# Side-chain substitutions in a helical minibinder

The target was a dinitrogenase iron-molybdenum cofactor biosynthesis domain-containing protein from Chloroflexota, and the binder was a 75-residue miniprotein.

Target sequence: MKIIISAKSNQLEGSPDERFGRAAWLIKVDSATGEWQAFPNPGANQSGGAGVAAAQFVIDQKADAVISGDFGPHASRALKAAHIEMYILTGAADSLKKAMELFSQSLLPVFQP

Starting binder sequence: MSARERRARDARVARMLMRELFKRYMGGEEVAAIRAWADEALRKAPEANKPVYRRPKGVFFDIVRELEAERQQHQ

In silico complex, binder last:
Amino acid sequence: MKIIISAKSNQLEGSPDERFGRAAWLIKVDSATGEWQAFPNPGANQSGGAGVAAAQFVIDQKADAVISGDFGPHASRALKAAHIEMYILTGAADSLKKAMELFSQSLLPVFQP
Amino acid sequence: MSARERRARDARVARMLMRELFKRYMGGEEVAAIRAWADEALRKAPEANKPVYRRPKGVFFDIVRELEAERQQHQ
């Protein structure tokens, strides 16, 4: 399963970022292998349409799911129309590693746009 | 084809269409040209697959309309 997490840094020990469109990093994780790669978020530098730019990147990466907190109305509609599931960071998800642990345990809420 | 396989195929088709639409938009293509391309893609699609194209197409142009309106409010 290919999962993208919005993040403040490019390290798995770093903090997730609840902002989907404006987070500095999008981290792609393969949940079956544990392989991961950090990408600069194309939305972070947009004057407008940050959520759409980030969503387009997620769709291009063929992700199955996204973990974030604030999916704005345009990003959430785009991701839903592309059949990409959206999950919400909780307070317990204080690192990318912890967020992935909670996701694997089905403990992250589903975002319903 | 099983129902599960059909749903997976439909989801992949919708994702591919949405990817192409946003790629064109973020690449600077005029909205009217993107719409002409999307209308042609729908017209060429097999009749059984036309519903799979309609939702992502409609959602995309709704989003673009709202984004363009927001940009004009900030000028």
């Amino acid at each position: 399963m290919k999962i993208i997490i919005s993040a403040k840094s490019n390290q798995l020990e770093g903090s997730p970022d609840e902002r989907f469109g404006r987070a500095a990093w999008l981290i792609k994780v393969d949940s079956a292998t544990g392989e991961w790669q950090a990408f600069p978020n194309p939305g972070a530098n947009q004057s407008g349409g940050a959520g759409v730019a980030a969503a387009q990147f997620v769709i291009d990466q063929k992700a199955d799911a996204v973990i974030s907190g604030d999916f704005g109305p345009h990003a959430s509609r785009a991701l839903k129309a592309a059949h990409i599931e959206m999950y919400i960071l909780t307070g317990a998800a204080d690192s990318l590693k912890k967020a992935m642990e909670l996701f694997s345990q089905s403990l992250l809420p589903v975002f319903q746009p | 084809m099983s129902a599960r396989e059909r749903r997976a195929r439909d989801a992949r088709v919708a994702r591919m269409l949405m990817r192409e639409l946003f790629k064109r938009y973020m690449g600077g293509e005029e909205v009217a040209a993107i719409r002409a391309w999307a209308d042609e893609a729908l017209r060429k699609a097999p009749e059984a697959n036309k519903p799979v194209y309609r939702r992502p197409k409609g959602v995309f142009f709704d989003i673009v309309r709202e984004l363009e309106a927001e940009r004009q409010q900030h000028q």

The site on the target was largely helical. Val52, Ala53, Gln56 and Ile59 formed one stretch of it, and His74, Arg77, Ala78, Ala81 and Ala82 another, with loop residues such as Gln46, Asp64 and His83 alongside. The binder met this surface with its first and third helices.

All structures and changes in binding described here were computed rather than measured. Each candidate was made from the running best, initially the starting binder, and compared with it.

## 1. M26R

Met26, in the binder's first helix, rested against target Ala53. Replacing it with arginine left predicted affinity essentially unchanged. Arg26 kept that contact, lay against target Gln56 and formed a hydrogen bond to target Gln46. Polar groups also bond well with water, which may explain why the new interaction added so little. Methionine was retained.

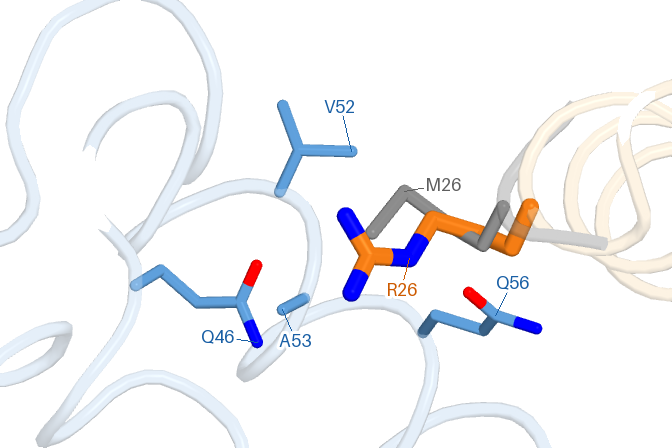
M26R is shown with target Gln46, Val52, Ala53 and Gln56, with the old side chain in gray, the new one in orange and the target's residues in blue. In every panel, a dashed line is a polar contact in that particular model; only those that persist from model to model count as bonds in the text.

## 2. R19W/L67F

Binder Arg19 lay against target Ile59 and Asp60, close to the like charge of Lys62, while binder Leu67, in the third helix, touched target Val52 and His74. Making both positions aromatic was predicted to diminish binding greatly, and the pair was dropped. The complex could not be modelled reliably. The rings may have been too bulky, but neither substitution could be blamed individually.

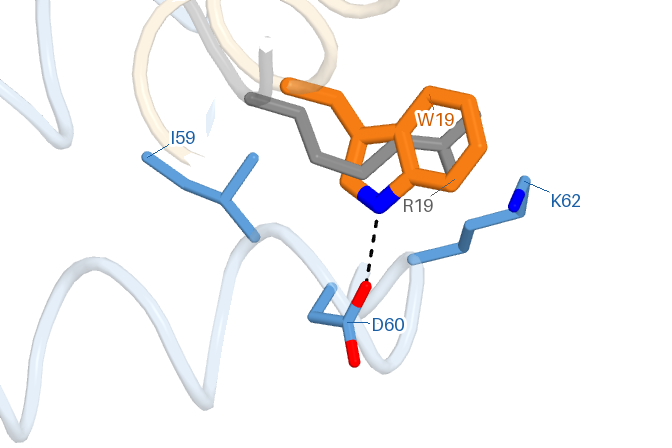
R19W is shown with target Ile59, Asp60 and Lys62.

## 3. F22Y

The ring of Phe22, in the binder's first helix, sat among target Val52, Gln56 and Ala78. With tyrosine in its place, predicted affinity decreased sharply, and no dependable binding geometry emerged. Tyrosine differs only by a hydroxyl group, so this largely nonpolar patch probably lacked either room or a hydrogen-bonding partner for it. Phe22 stayed.

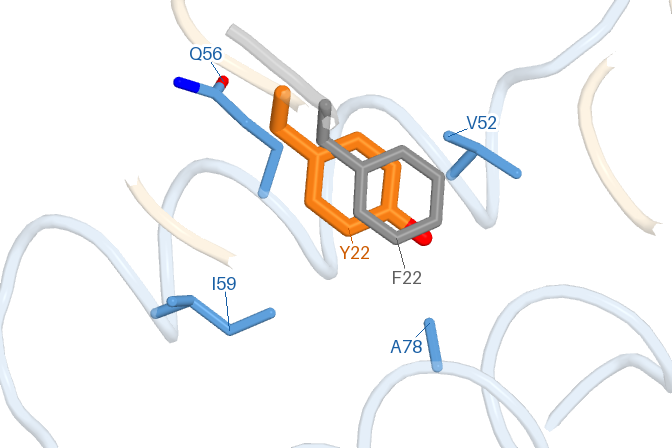
F22Y is shown with target Val52, Gln56, Ile59 and Ala78.

## 4. A11I/R55K

Binder Ala11, in the first helix, touched target His83, whereas binder Arg55, in the third, had no persistent contact with the target. Together the substitutions were predicted to boost binding, and this candidate became the running best. Ile11 still met His83, and Lys55 remained unengaged. A larger hydrocarbon side chain may have covered the histidine ring better, although the two effects were not separated.

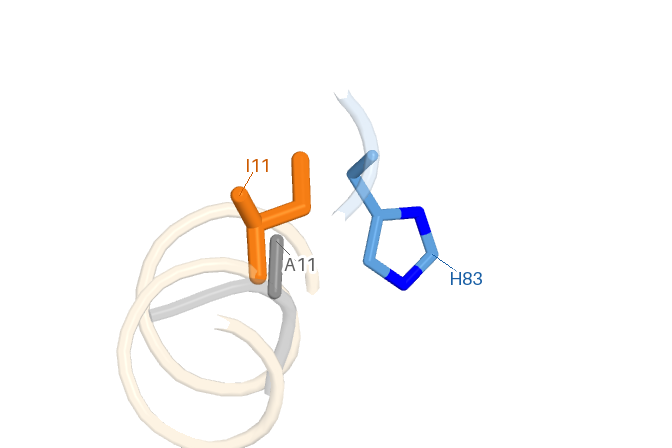
A11I is shown beside target His83.

## 5. I63L/E70D

In the binder's third helix, Ile63 nestled against target His74, Arg77 and Ala78, and Glu70 grazed the same histidine. Predicted affinity decreased with these two conservative substitutions, and neither was kept. The new residues had the same neighbors as the old, but binder Leu67 lost contact with target His74, as did binder Met18 with target Ala78. Moving the side-chain branch at position 63 may have shifted the helices, though the shorter Asp70 could also have contributed.

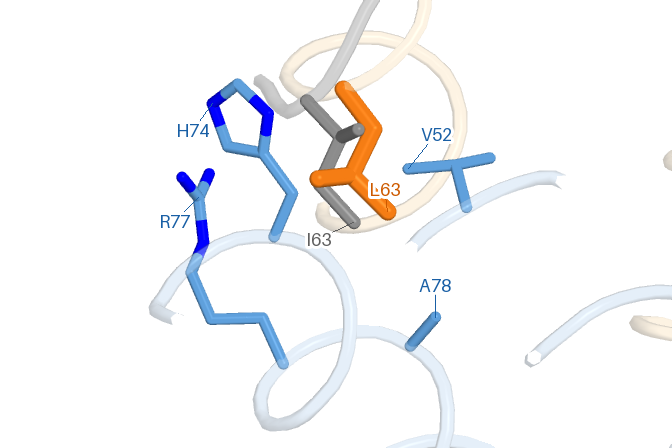
I63L is shown with target Val52, His74, Arg77 and Ala78.

## 6. M26K

In the running best, binder Met26 touched target Ala53 and Gln56. Lysine here made no appreciable difference to predicted binding and was not adopted. It retained only the Gln56 contact, and binder Glu66 no longer packed against target His74. As with arginine, the result suggested that this position tolerated a long, flexible side chain even when positively charged.

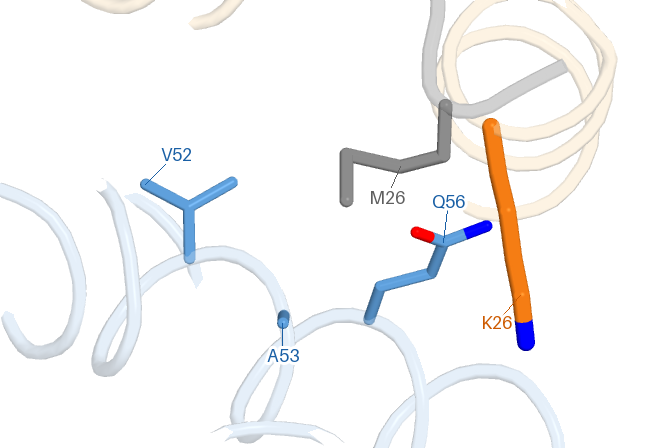
M26K is shown with target Val52, Ala53 and Gln56.

## 7. A14E/V59Y

Binder Ala14, in the first helix, brushed target Ala81 and His83, and binder Val59, in the third, sat against target Arg77 and Ala81. Enlarging both brought a steep decrease in predicted affinity, so the running best stood. Glu14 formed a hydrogen bond to His83 and Tyr59 kept valine's partners, but contacts were lost between binder Met18 and target Ala78, and between binder Phe22 and target Ile59. Extra bulk at either position may have unseated the first helix.

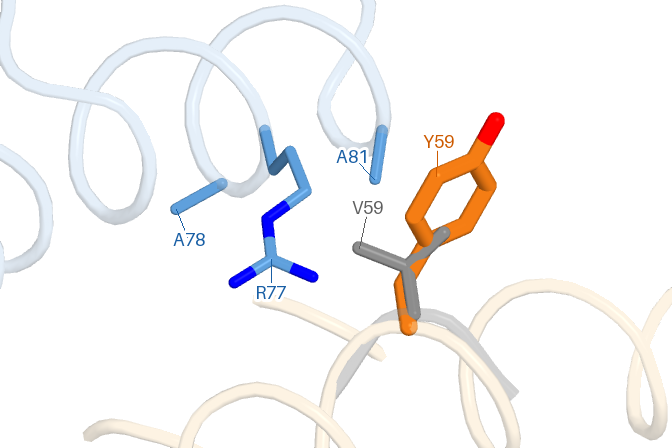
V59Y is shown with target Arg77, Ala78 and Ala81.

## 8. P56V

Pro56 lay in the binder's third helix, just within reach of target Ala81. Predicted affinity increased when it became valine, and the substitution was carried forward. Val56 made equally slight contact, while binder Met18 drew away from target Ala78 and Ala82, and binder Phe22 from target Ile59. The contacts therefore did not explain the gain. Valine may have steadied the helix by supplying the backbone amide hydrogen that proline lacks.

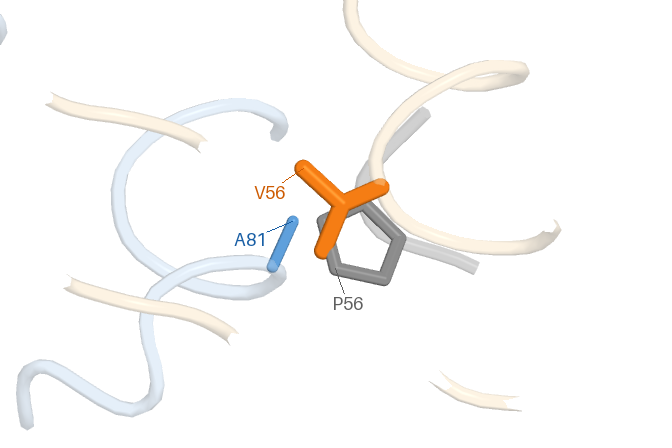
P56V is shown beside target Ala81.

## 9. R15K/E70K

Arg15, in the binder's first helix, formed a salt bridge with target Asp64 and hydrogen bonds to the backbone of target Ala82 and His83. Binder Glu70 only skimmed target His74. Lysine at both positions was predicted to diminish binding severely, and the candidate was set aside.

Lys15 preserved the salt bridge but not the backbone hydrogen bonds, and binder Met18 exchanged contact with target Ile59 for Ala82. Arginine's broad guanidinium group can span partners that lysine's single amino group cannot, which offered a likely reason, although the charge reversal at position 70 may also have mattered.

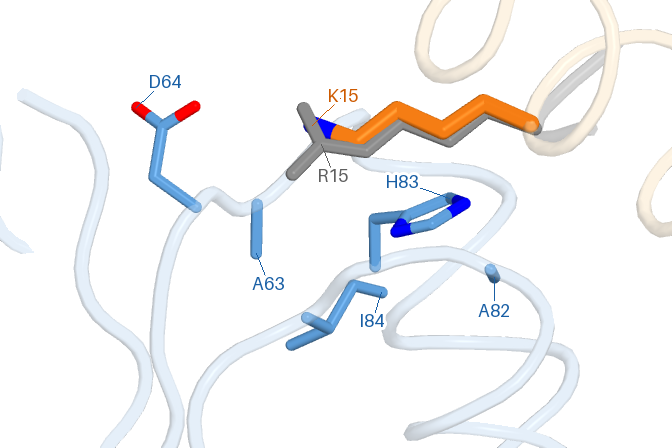
R15K is shown with target Ala63, Asp64, Ala82, His83 and Ile84.

## 10. R19G

Binder Arg19 still rested on target Ile59 and Asp60, near Lys62. Substituting glycine was predicted to boost binding, giving a new running best. Gly19 scarcely reached Ile59, but the positive charge beside Lys62 was gone. Relief of repulsion or crowding may have outweighed the lost packing. Candidate 2 had also removed this charge, but had introduced a bulky tryptophan and a second substitution in doing so.

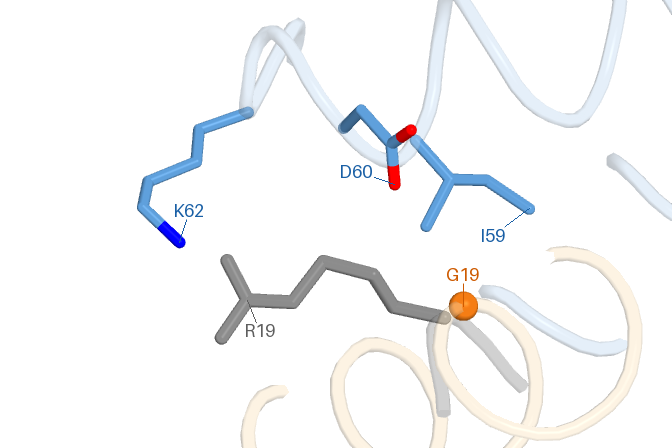
R19G is shown with target Ile59, Asp60 and Lys62.

## 11. E68D

Glu68, in the binder's third helix, had no lasting contact with the target. Predicted affinity held level when it was shortened to aspartate, and the running best was kept. Asp68 carried the same charge and likewise stayed out of the interface, so the target probably encountered much the same surface.

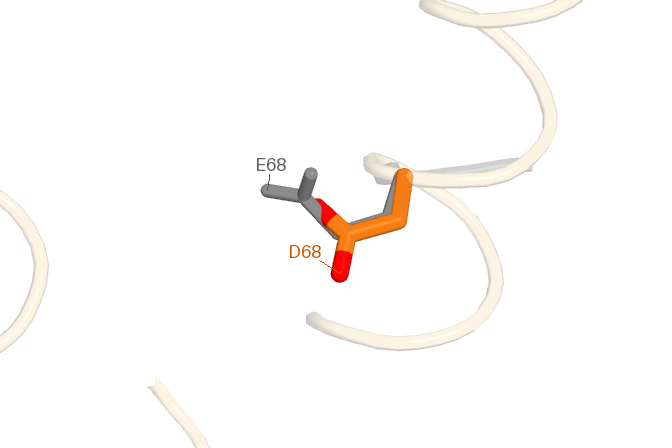
E68D is shown with no target residue close enough to be drawn.

## 12. A14M

Binder Ala14, in marginal contact with target Ala81 and His83, was changed on its own to methionine. Predicted affinity decreased, and alanine stayed. Met14 reached target Ala82, but binder Val59 lost contact with target Arg77. The longer side chain may have disturbed the fit nearby, a reading also consistent with the glutamate in candidate 7.

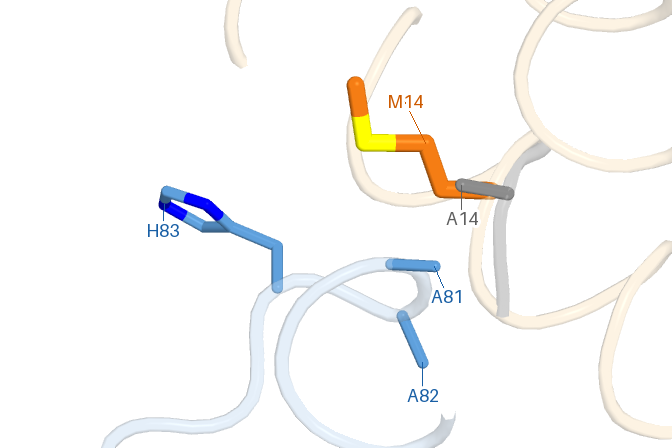
A14M is shown with target Ala81, Ala82 and His83.

## 13. K23E

Lys23, in the binder's first helix, made glancing contact with target Gln56. Reversing its charge had little effect on predicted binding, and the substitution was not retained. Glu23 met Gln56 just as lightly, and this uncharged neighbor presumably had little preference for either sign.

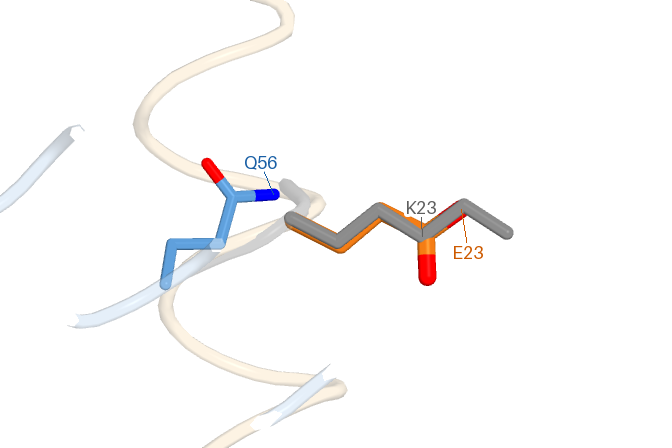
K23E is shown beside target Gln56.

## 14. V59W

Binder Val59, seated on target Arg77 and Ala81, was replaced by tryptophan. The result was a large decrease in predicted affinity, and valine remained. Trp59 kept both partners and also reached target Lys80, so lost contacts were not the explanation. Taken with the tyrosine in candidate 7, this suggested that a large ring fitted poorly against the target helix.

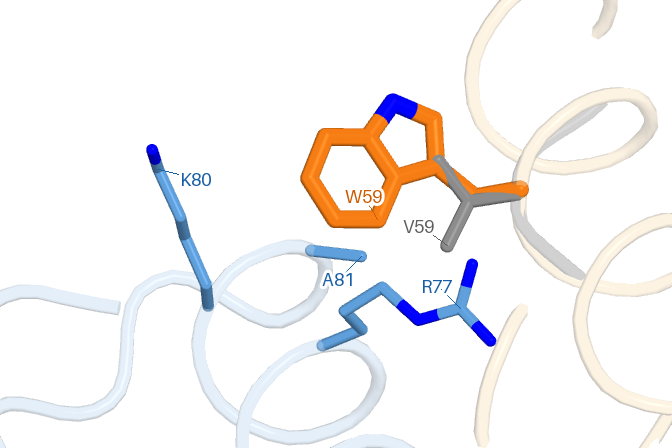
V59W is shown with target Arg77, Lys80 and Ala81.

## 15. R71Q

Arg71, in the binder's third helix, did not consistently reach the target. With glutamine there, predicted affinity was about the same, and the running best stood. Gln71 found no regular partner either, implying that the charge at this position contributed little.

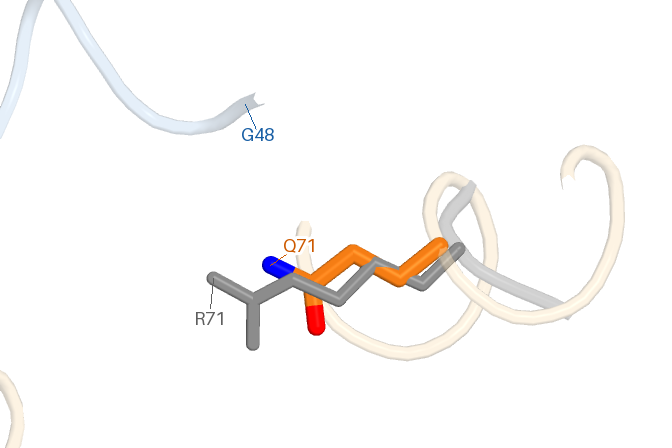
R71Q is shown with target Gly48.

## 16. I11Q/V59T

Binder Ile11 lay on target His83, and binder Val59 on target Arg77 and Ala81. Polar replacements at both positions were predicted to diminish binding and were not kept. Those contacts all survived, and Gln11 added a hydrogen bond to the His83 backbone. Stripping water from the polar groups may have cost more than that bond returned, though each substitution's share was unknown.

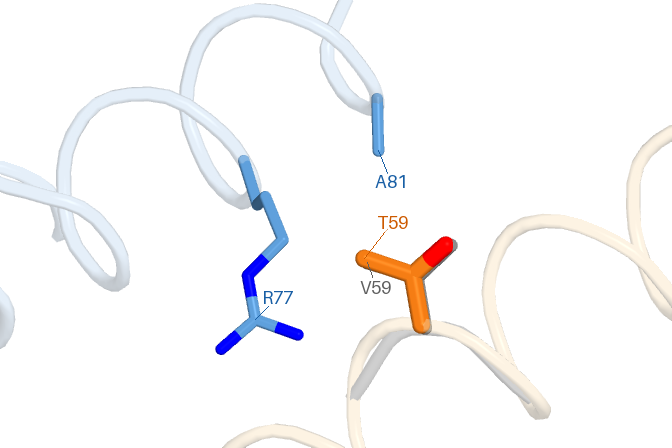
V59T is shown with target Arg77 and Ala81.

## 17. P46D/G58A

Neither Pro46, in a binder loop, nor Gly58, in its third helix, made sustained contact with the target. Substituting both left predicted affinity much as it was, and the pair was not adopted. Asp46 and Ala58 also stayed clear of the target, so any change in backbone flexibility apparently mattered little to the interface.

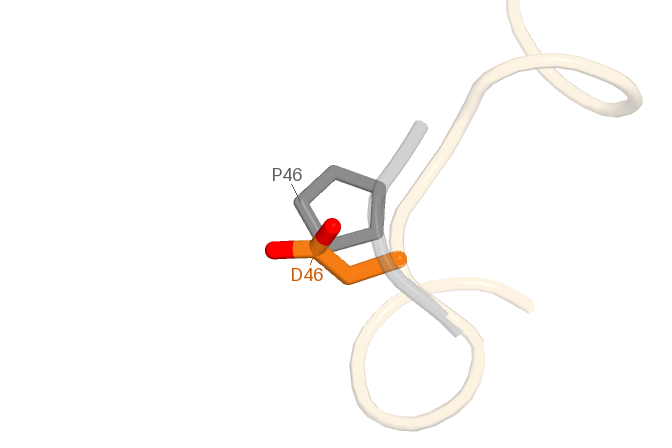
P46D is shown with no target residue near enough to be drawn.

## The resulting design

The best design overall was candidate 10, which carried A11I/R19G/R55K/P56V. Its predicted affinity was far higher than that of the starting binder, and its interface was modelled with confidence.

Final binder sequence: MSARERRARDIRVARMLMGELFKRYMGGEEVAAIRAWADEALRKAPEANKPVYRKVKGVFFDIVRELEAERQQHQ

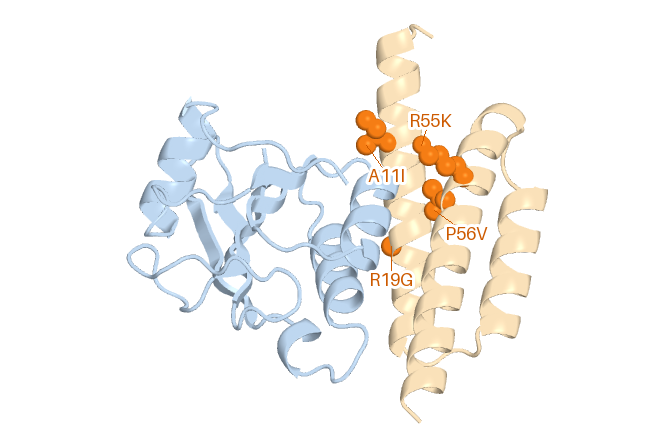
The whole final complex is shown with the target in pale blue, the binder in pale orange and the side chains that differ from the start as orange spheres.

## What this target wants from a binder

The predictions favored a closely fitted, nonpolar center. From the binder's first helix, Phe22 met target Val52, Gln56 and Ala78, and Met18 met target Ile59. From the third, the aliphatic Val59, Ile63 and Leu67 covered the target helix from His74 to Ala81. Charged binder residues flanked this center: Arg15 engaged target Asp64 and the backbone of Ala82 and His83, while Glu66, which was never varied, engaged target His74 and Arg77.

Elsewhere on the binder, the predictions favored alanine at 14, glycine over arginine at 19 and valine over proline at 56. They also pointed to isoleucine at 11 and arginine at 15, though only through paired substitutions. Positions 23, 26, 46, 58, 68 and 71 tolerated the replacements tried.

The clearest things to avoid were a hydroxyl on the ring at binder position 22, a large aromatic group at 59 and extra bulk at 14. Added contacts or hydrogen bonds did not by themselves increase predicted affinity, which appeared to depend more on matching each side chain's size and polarity to the surface facing it.